# Designing a minibinder against a bacterial acylphosphatase

The target is a bacterial acylphosphatase.

Target sequence: MQIKDNEGGQGGLLKALHIKVAGRVQGVWFRAGTQKAAQDLDLAGWVRNMPDGAVEIHIQGEKTSVDRLLSWCYHGSCGARVDKVDFNETEVDPLLKGFSIRY

Starting binder: SRAERALKRLKKLFKKVEGKIKDLDAAQLMAMSEKFDKTFEAAIKAGDLEAAKEVIELVQRFIKRMAASPADGKAEYLQELRYFLEMQEEAAAQ

Backbone model:
């Protein structure tokens, strides 16, 4: 019955979000700003431009830091106009290290 | 190639504005950022490392010309360009 690790159900210290940011967010250094913010918060994950003009983010790490990165997404880089932020909790990927831009 | 054509256009635009970078307004600065960003992405997607390096060099020169003026109102924009360069230094360290 205790097939899960001793951290079973404890994932409360770690959090992962999938985030989609809509607006004028491509061509305005949004991805670079996301990476910098994530690095400053010691978060892992990735960010990429989507074909529909949005930016897609996977972010994971300490719960408070993840929430702070999410808050940053509502404002973004200085040239961005953020119209909508959609997010949901997702699985932590234990193989991810660091934060990268995916092309 | 698409990356080479984009780089040519970027270089032509850069030459046109190089002498007046301190005087560019916010819309013109955003247009420059868009061209830097899209040209760099095209170069990376094409595997054209020489074009990617040339974009980096143009961004460095753009920063240098802007930084020569202590003008307010552009510090945040300049910082975002510096973030781009930090990403490239980190990639090169791998």
């Amino acid at each position: 019955m205790q097939i899960k690790d001793n951290e079973g159900g404890q994932g409360g210290l770690l959090k992962a979000l999938h985030i989609k940011v809509a607006g004028r967010v491509q061509g305005v250094w949004f991805r670079a700003g996301t990476q910098k913010a994530a690095q400053d918060l010691d978060l892992a994950g990735w960010v990429r431009n989507m074909p529909d003009g949005a930016v897609e983010i996977h972010i994971q790490g300490e719960k408070t830091s993840v929430d702070r990165l999410l808050s940053w997404c509502y404002h973004g880089s200085c040239g961005a106009r953020v119209d909508k932020v959609d997010f949901n909790e997702t699985e932590v990927d234990p193989l991810l290290k660091g934060f990268s831009i995916r092309y | 190639s698409r990356a080479e054509r984009a780089l040519k256009r970027l270089k032509k635009l850069f030459k046109k504005v190089e002498g007046k970078i301190k005087d560019l307004d916010a819309a013109q600065l955003m247009a420059m950022s868009e061209k830097f960003d899209k040209t760099f992405e095209a170069a990376i997607k094409a595997g054209d490392l020489e074009a990617a390096k040339e974009v980096i060099e143009l961004v460095q020169r753009f920063i240098k010309r802007m930084a020569a003026s202590p003008a307010d109102g552009k510090a945040e924009y300049l910082q975002e360009l510096r973030y781009f360069l930090e990403m490239q230094e980190e990639a090169a360290a791998q």

Every structure here is computed, and each change in binding reflects a model's prediction of the interface rather than a measurement.

## Helices 2 and 4 against target W29 and R31

The first variant combines D37→E, E41→I and I44→Y in binder helix 2 and, modelled with the target, appears to be a much weaker binder than the starting sequence. In that parent, D37 hydrogen-bonds to the backbone of target G27 and rests against target W29. Both D37 and E41 form salt bridges with target R31, while E41 and I44 lie against target Y103. The variant lengthens one acid, removes the other and adds a bulky ring. It has no reliable docked position, and the three effects cannot be separated.

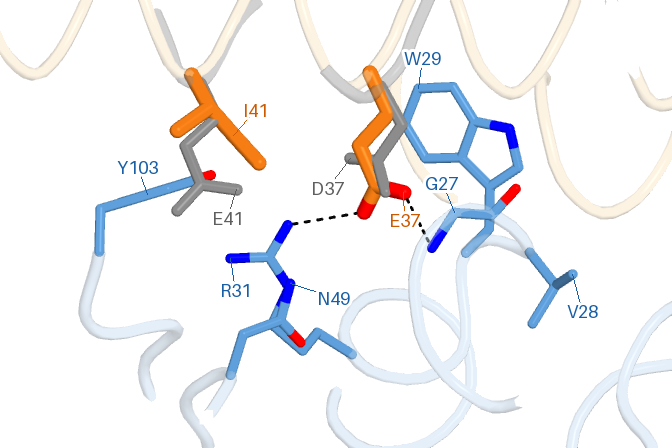
D37→E and E41→I near target G27, W29, R31 and Y103, with old side chains in gray, new ones in orange and target residues in blue. The close-ups each come from a single predicted structure, whose polar contacts are dashed; the text follows the consensus of the predictions, so the two can differ.

Computationally, the binder carrying S33→Y, D37→L and F84→V binds far less favorably than the parent sequence. All three original residues touch target W29, with S33 also hydrogen-bonding to it and F84 reaching it from helix 4. Tyrosine needs more room than serine, leucine cannot pair with target R31, and valine offers less surface than phenylalanine. Any of these could explain why the model finds no convincing complex.

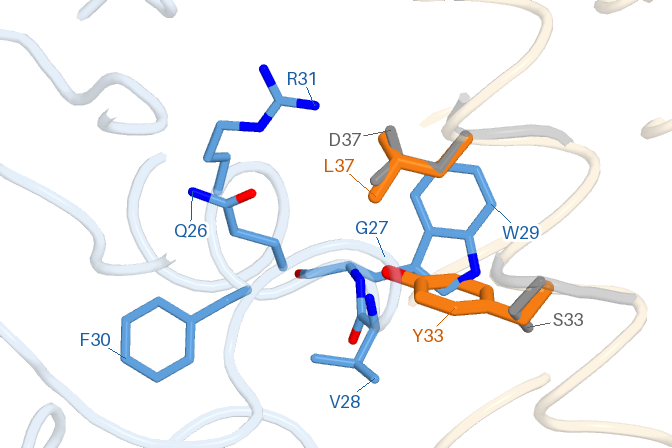
D37→L and S33→Y, overlaid on the parent's pose, beside target G27, W29 and R31.

Following E41→I alone, the binder is expected to hold the target much more weakly, and its placement becomes uncertain. Isoleucine could in principle still lie against target Y103, but it cannot form the salt bridge to target R31. The charge at this position therefore seems to matter, and this change could by itself account for the first variant's result.

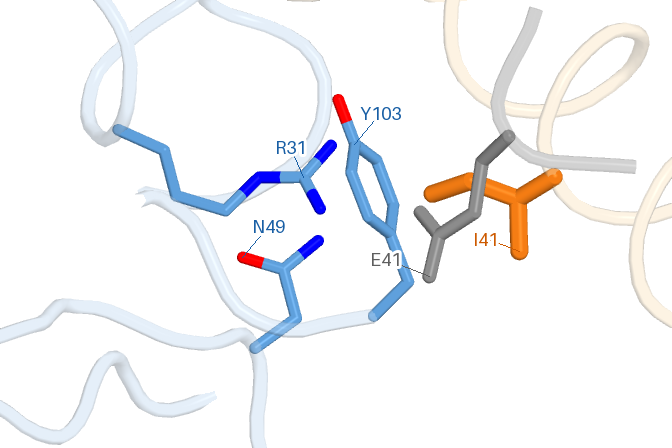
E41→I with target R31, N49 and Y103.

Against the parent sequence, S33→D, F40→Q and E80→V are predicted to leave a far poorer binder, with no well-defined interface. Binder E80, in helix 4, normally lies along target W29, S77 and C78 and hydrogen-bonds to the C78 backbone. Valine is shorter and has no polar side-chain group. The other changes put a charge beside target W29 and remove a ring that meets target Y103, so there are several plausible causes.

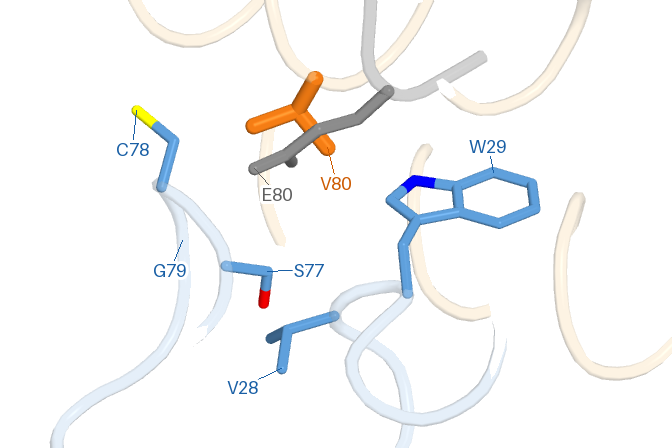
E80→V beside target W29, S77 and C78.

The variant with D37→N, E80→D and F84→Y also looks much weaker when modelled, and it does not dock reliably. Each change is chemically modest. Asparagine loses the charge that pairs with target R31, aspartate may fall short of the target C78 backbone, and tyrosine brings a hydroxyl toward target W29. The parent seems intolerant of at least one of them, or of their sum.

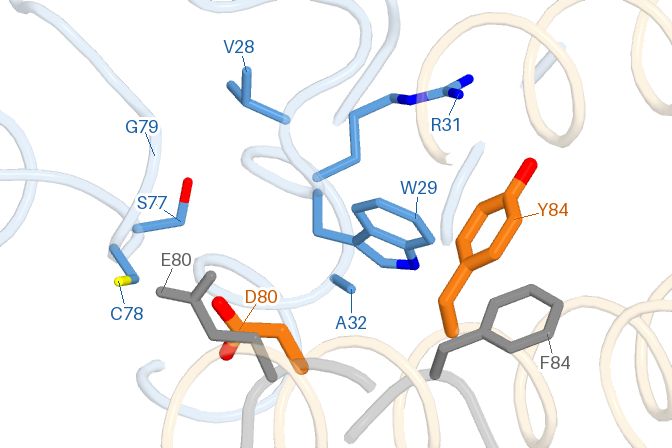
E80→D and F84→Y among target W29, A32, S77 and C78.

In the calculation, S33→Q, E80→S and M87→D together compare very unfavorably with the parent. Glutamine adds length beside target W29, serine shortens the reach toward target C78, and aspartate replaces a methionine that rests on target Q35. No trustworthy arrangement emerges to show which matters most. The starting sequence remains the parent.

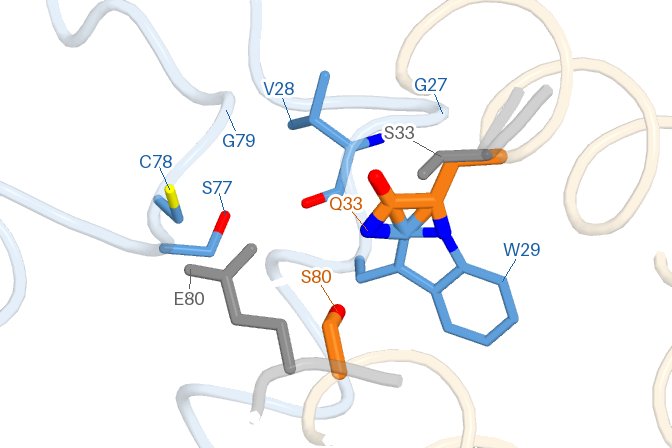
E80→S and S33→Q around target G27, W29, S77 and C78.

After M30→F, S33→G and I44→M, all in helix 2, the binder is predicted to bind more strongly. Binder M30 touches target R24 and G79, whereas F30 lies on target C78 and G79. G33 gives up the serine's hydrogen bond and only grazes target G27 and W29, and M44 keeps the contact with target Y103.

Nearby, binder E80 loses touch with target W29, while binder Y77 now hydrogen-bonds to it and packs against both it and target C78. Removing the serine side chain may let the tryptophan settle differently between the helices, although no single change can be credited. All three are carried into the new parent sequence.

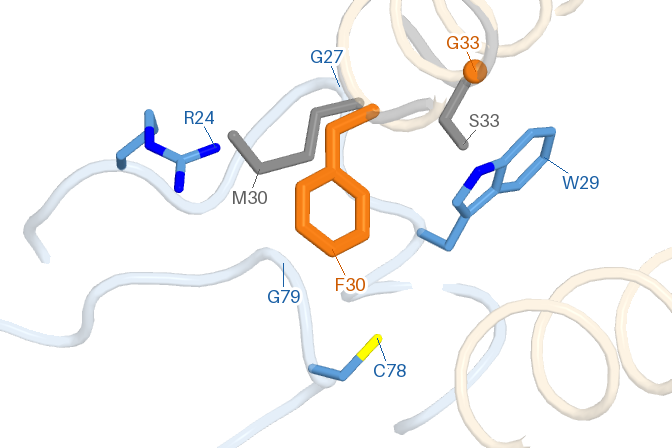
M30→F and S33→G with target R24, G27, W29, C78 and G79.

## Contacts with the target's helix and loops

F30→N, Y83→N and M87→Q are predicted to make a much poorer binder than this new parent. In the parent, F30 covers target C78 and G79, Y83 leans on target K36, and M87 spreads across A32, Q35, K36 and Q39 of the target's helix. Replacing all three with polar amides removes considerable nonpolar surface, which may be why the model cannot place the binder with confidence.

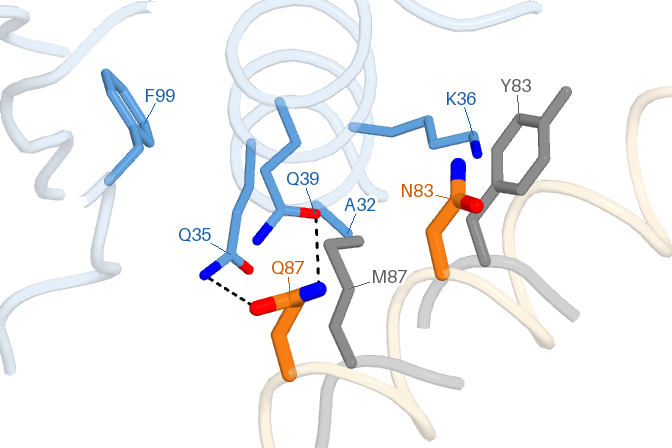
M87→Q and Y83→N facing target A32, Q35, K36 and Q39.

Modelled with the target, the E41→K variant is seemingly far weaker and has no settled position. The parent's E41 pairs with target R31, hydrogen-bonds to target N49 and touches target Y103. Lysine puts a positive charge next to the arginine. Together with E41→I, this suggests that the site wants an acid.

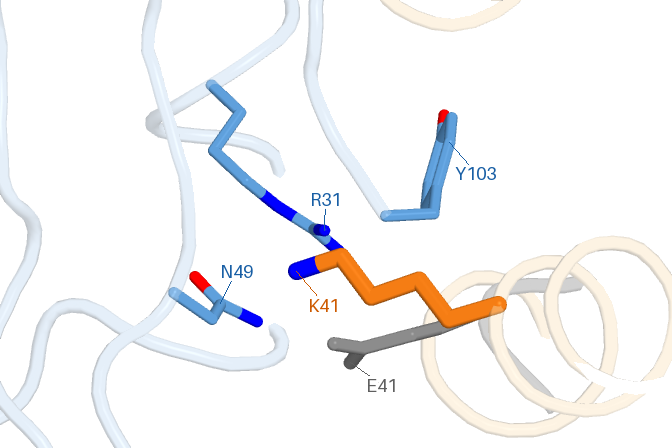
E41→K, superimposed on the parent's pose, near target R31, N49 and Y103.

The binder carrying G33→V computes as much less favorable than the parent, again without a dependable complex. Glycine makes only slight contact with target G27 and W29, but its value may lie in the room it leaves. A branched valine would probably crowd that space. This fits the tolerance of serine and the poor results for variants containing tyrosine, aspartate or glutamine here, though those carry other changes too.

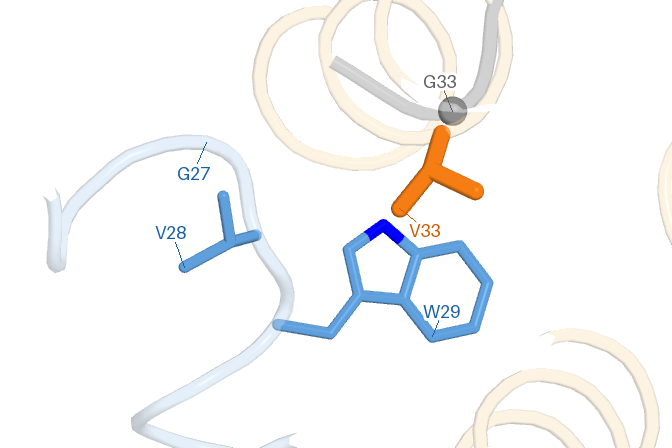
G33→V next to target G27, V28 and W29.

With E34→D in helix 2, predicted binding is far weaker. Aspartate still rests on target G27, as the glutamate does, and adds a backbone-to-backbone hydrogen bond with it. Elsewhere, binder Q88 gains a hydrogen bond to target Q35, and binder Y77 loses its bond to target W29. These shifts do not readily explain so large a drop, and E34 stays.

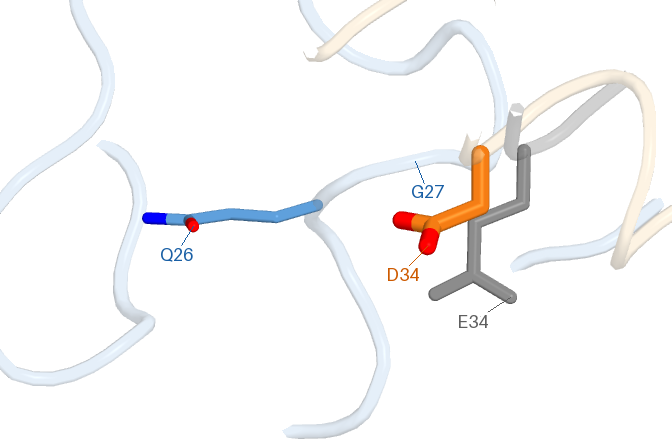
E34→D beside target Q26 and G27.

## The W29 pocket and the R31 salt bridge

Relative to the parent, F36→L in helix 2 is predicted to give a better binder. Both side chains pack against target W29, so the contacts alone do not explain the gain. Leucine keeps the site hydrophobic, and its smaller size may fit the tryptophan more comfortably. L36 joins the parent sequence.

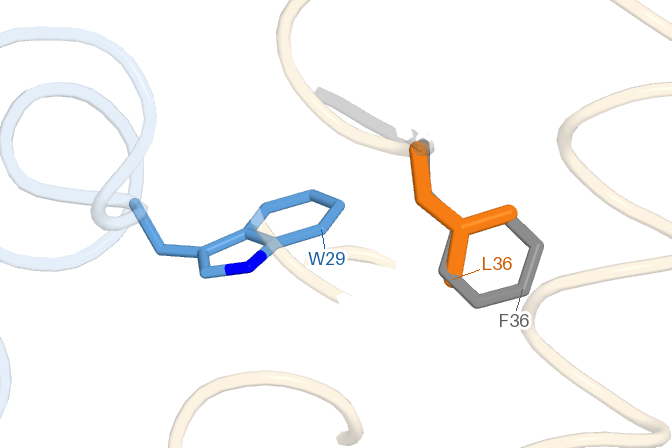
F36→L against target W29.

The variant combining F30→N, F84→H and E86→K appears much weaker in the model, which finds no clear way to dock it. In the parent, F30 touches target C78, F84 touches target W29, and E86 has no lasting contact with the target. Making both aromatic contacts more polar is a plausible cause, though the charge reversal could also contribute.

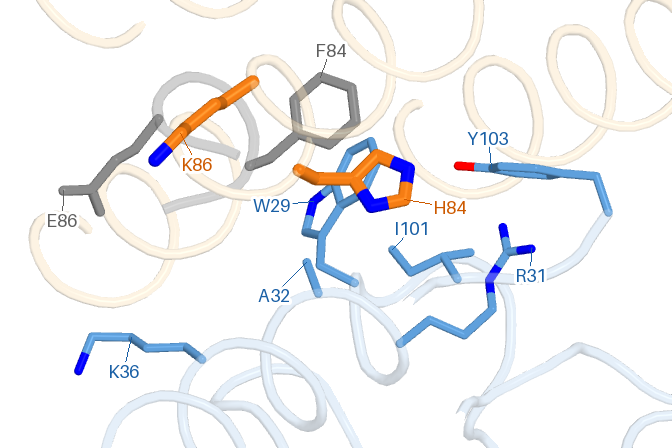
F84→H and E86→K near target W29, A32 and K36.

Computationally, F84→Q alone compares very poorly with the parent. Glutamine still reaches target W29 and also touches target A32. Across the pocket, however, binder L36 loses its contact with W29, and binder D37 loses its hydrogen bonds to the backbone of target V28 and W29. The phenylalanine ring probably helps seat this target loop against helix 2, consistent with the poor showing of variants that have valine, tyrosine or histidine in its place.

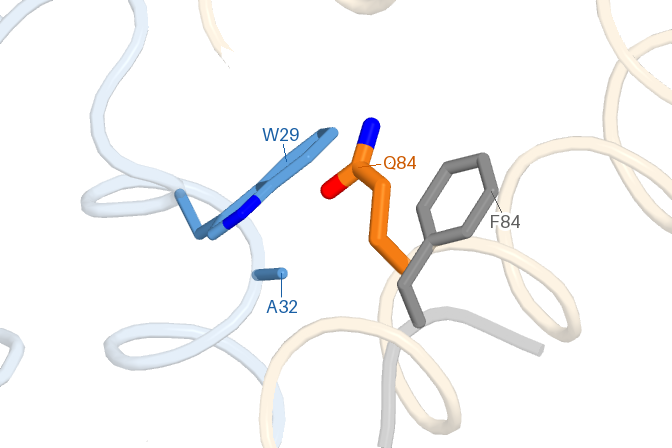
F84→Q with target W29 and A32.

Following E41→D, the binder is expected to bind more strongly. Aspartate gives up the glutamate's hydrogen bond and packing with target N49, but keeps the salt bridge to target R31 and now packs against that arginine. Unlike isoleucine and lysine, it preserves the negative charge, and the shorter side chain may hold the pair more snugly. D41 is carried forward.

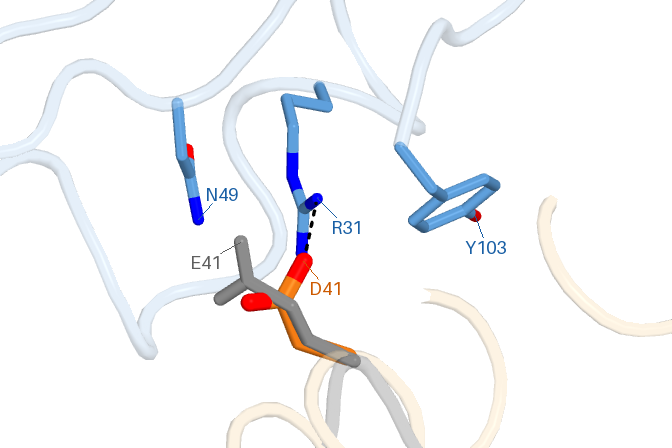
E41→D among target R31, N49 and Y103.

## Helix 4 and the interface rim

Against the parent sequence, L24→M, Y83→N and A92→G are predicted to yield a better binder. Position 24, in a binder loop, and position 92, in helix 4, make no persistent target contact before or after. N83 lies against target K36 just as the tyrosine does, so the contacts leave the gain unexplained. A ring is evidently not required here, which suggests that the earlier variant containing Y83→N suffered mainly from its changes at 30 or 87. All three changes enter the parent.

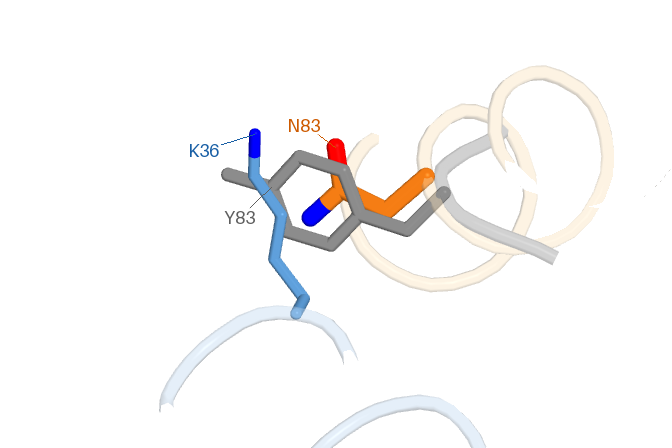
Y83→N beside target K36.

The M87→P variant, once modelled, seems about the same as the parent in binding. Methionine spans target A32, Q35, K36 and Q39, whereas proline only brushes Q35. Binder F40 gains contact with target Y103 and binder Y77 hydrogen-bonds to target W29, while binder G33 loses a backbone hydrogen bond to W29. The gains may offset the losses, even though proline tends to disrupt helices. The parent keeps M87.

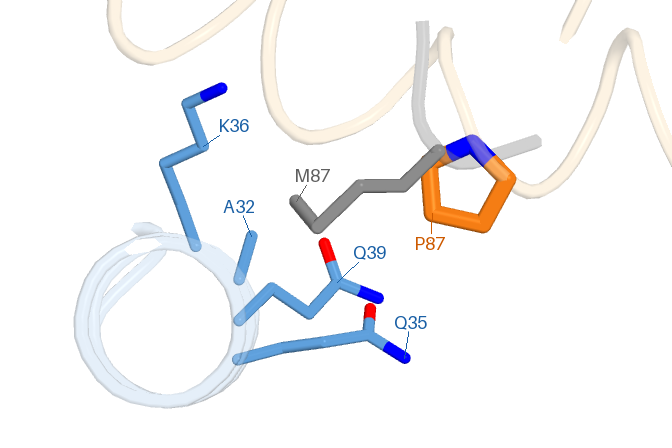
M87→P opposite target A32, Q35, K36 and Q39.

## The resulting interface

The best design carries L24→M, M30→F, S33→G, F36→L, E41→D, I44→M, Y83→N and A92→G. It is predicted to bind far better than the starting sequence, with a confidently modelled interface.

Final binder: SRAERALKRLKKLFKKVEGKIKDMDAAQLFAMGEKLDKTFDAAMKAGDLEAAKEVIELVQRFIKRMAASPADGKAEYLQELRNFLEMQEEAGAQ

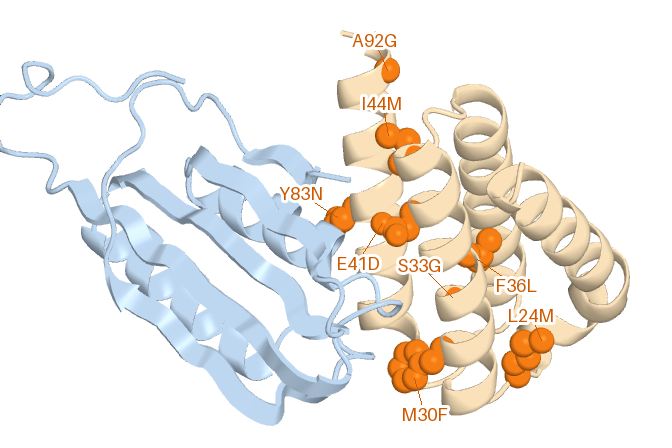
The whole final complex, with the target in pale blue, the binder in pale orange and side chains that differ from the start as orange spheres.

The predictions favor a close, largely hydrophobic pocket for target W29, lined by binder L36, Y77, L81 and F84. Phenylalanine is preferred at 84 and leucine at 36. Position 33 does best very small, as with the glycine whose backbone hydrogen-bonds to W29.

Beside the pocket, the model favors acids facing target R31. Binder D41 does better than glutamate, and D37 both pairs with the arginine and hydrogen-bonds to the backbone of target V28 and W29. Binder F30 and E80 hold the target loop around C78, and M44 and K45 meet target Y103, though none of these is changed in isolation. Positions 83 and 87, facing the target's helix, appear more forgiving.

The changes to avoid, on these predictions, are added bulk at binder position 33, a polar replacement for F84, a hydrophobic or positive residue at 41, and shortening E34 to aspartate.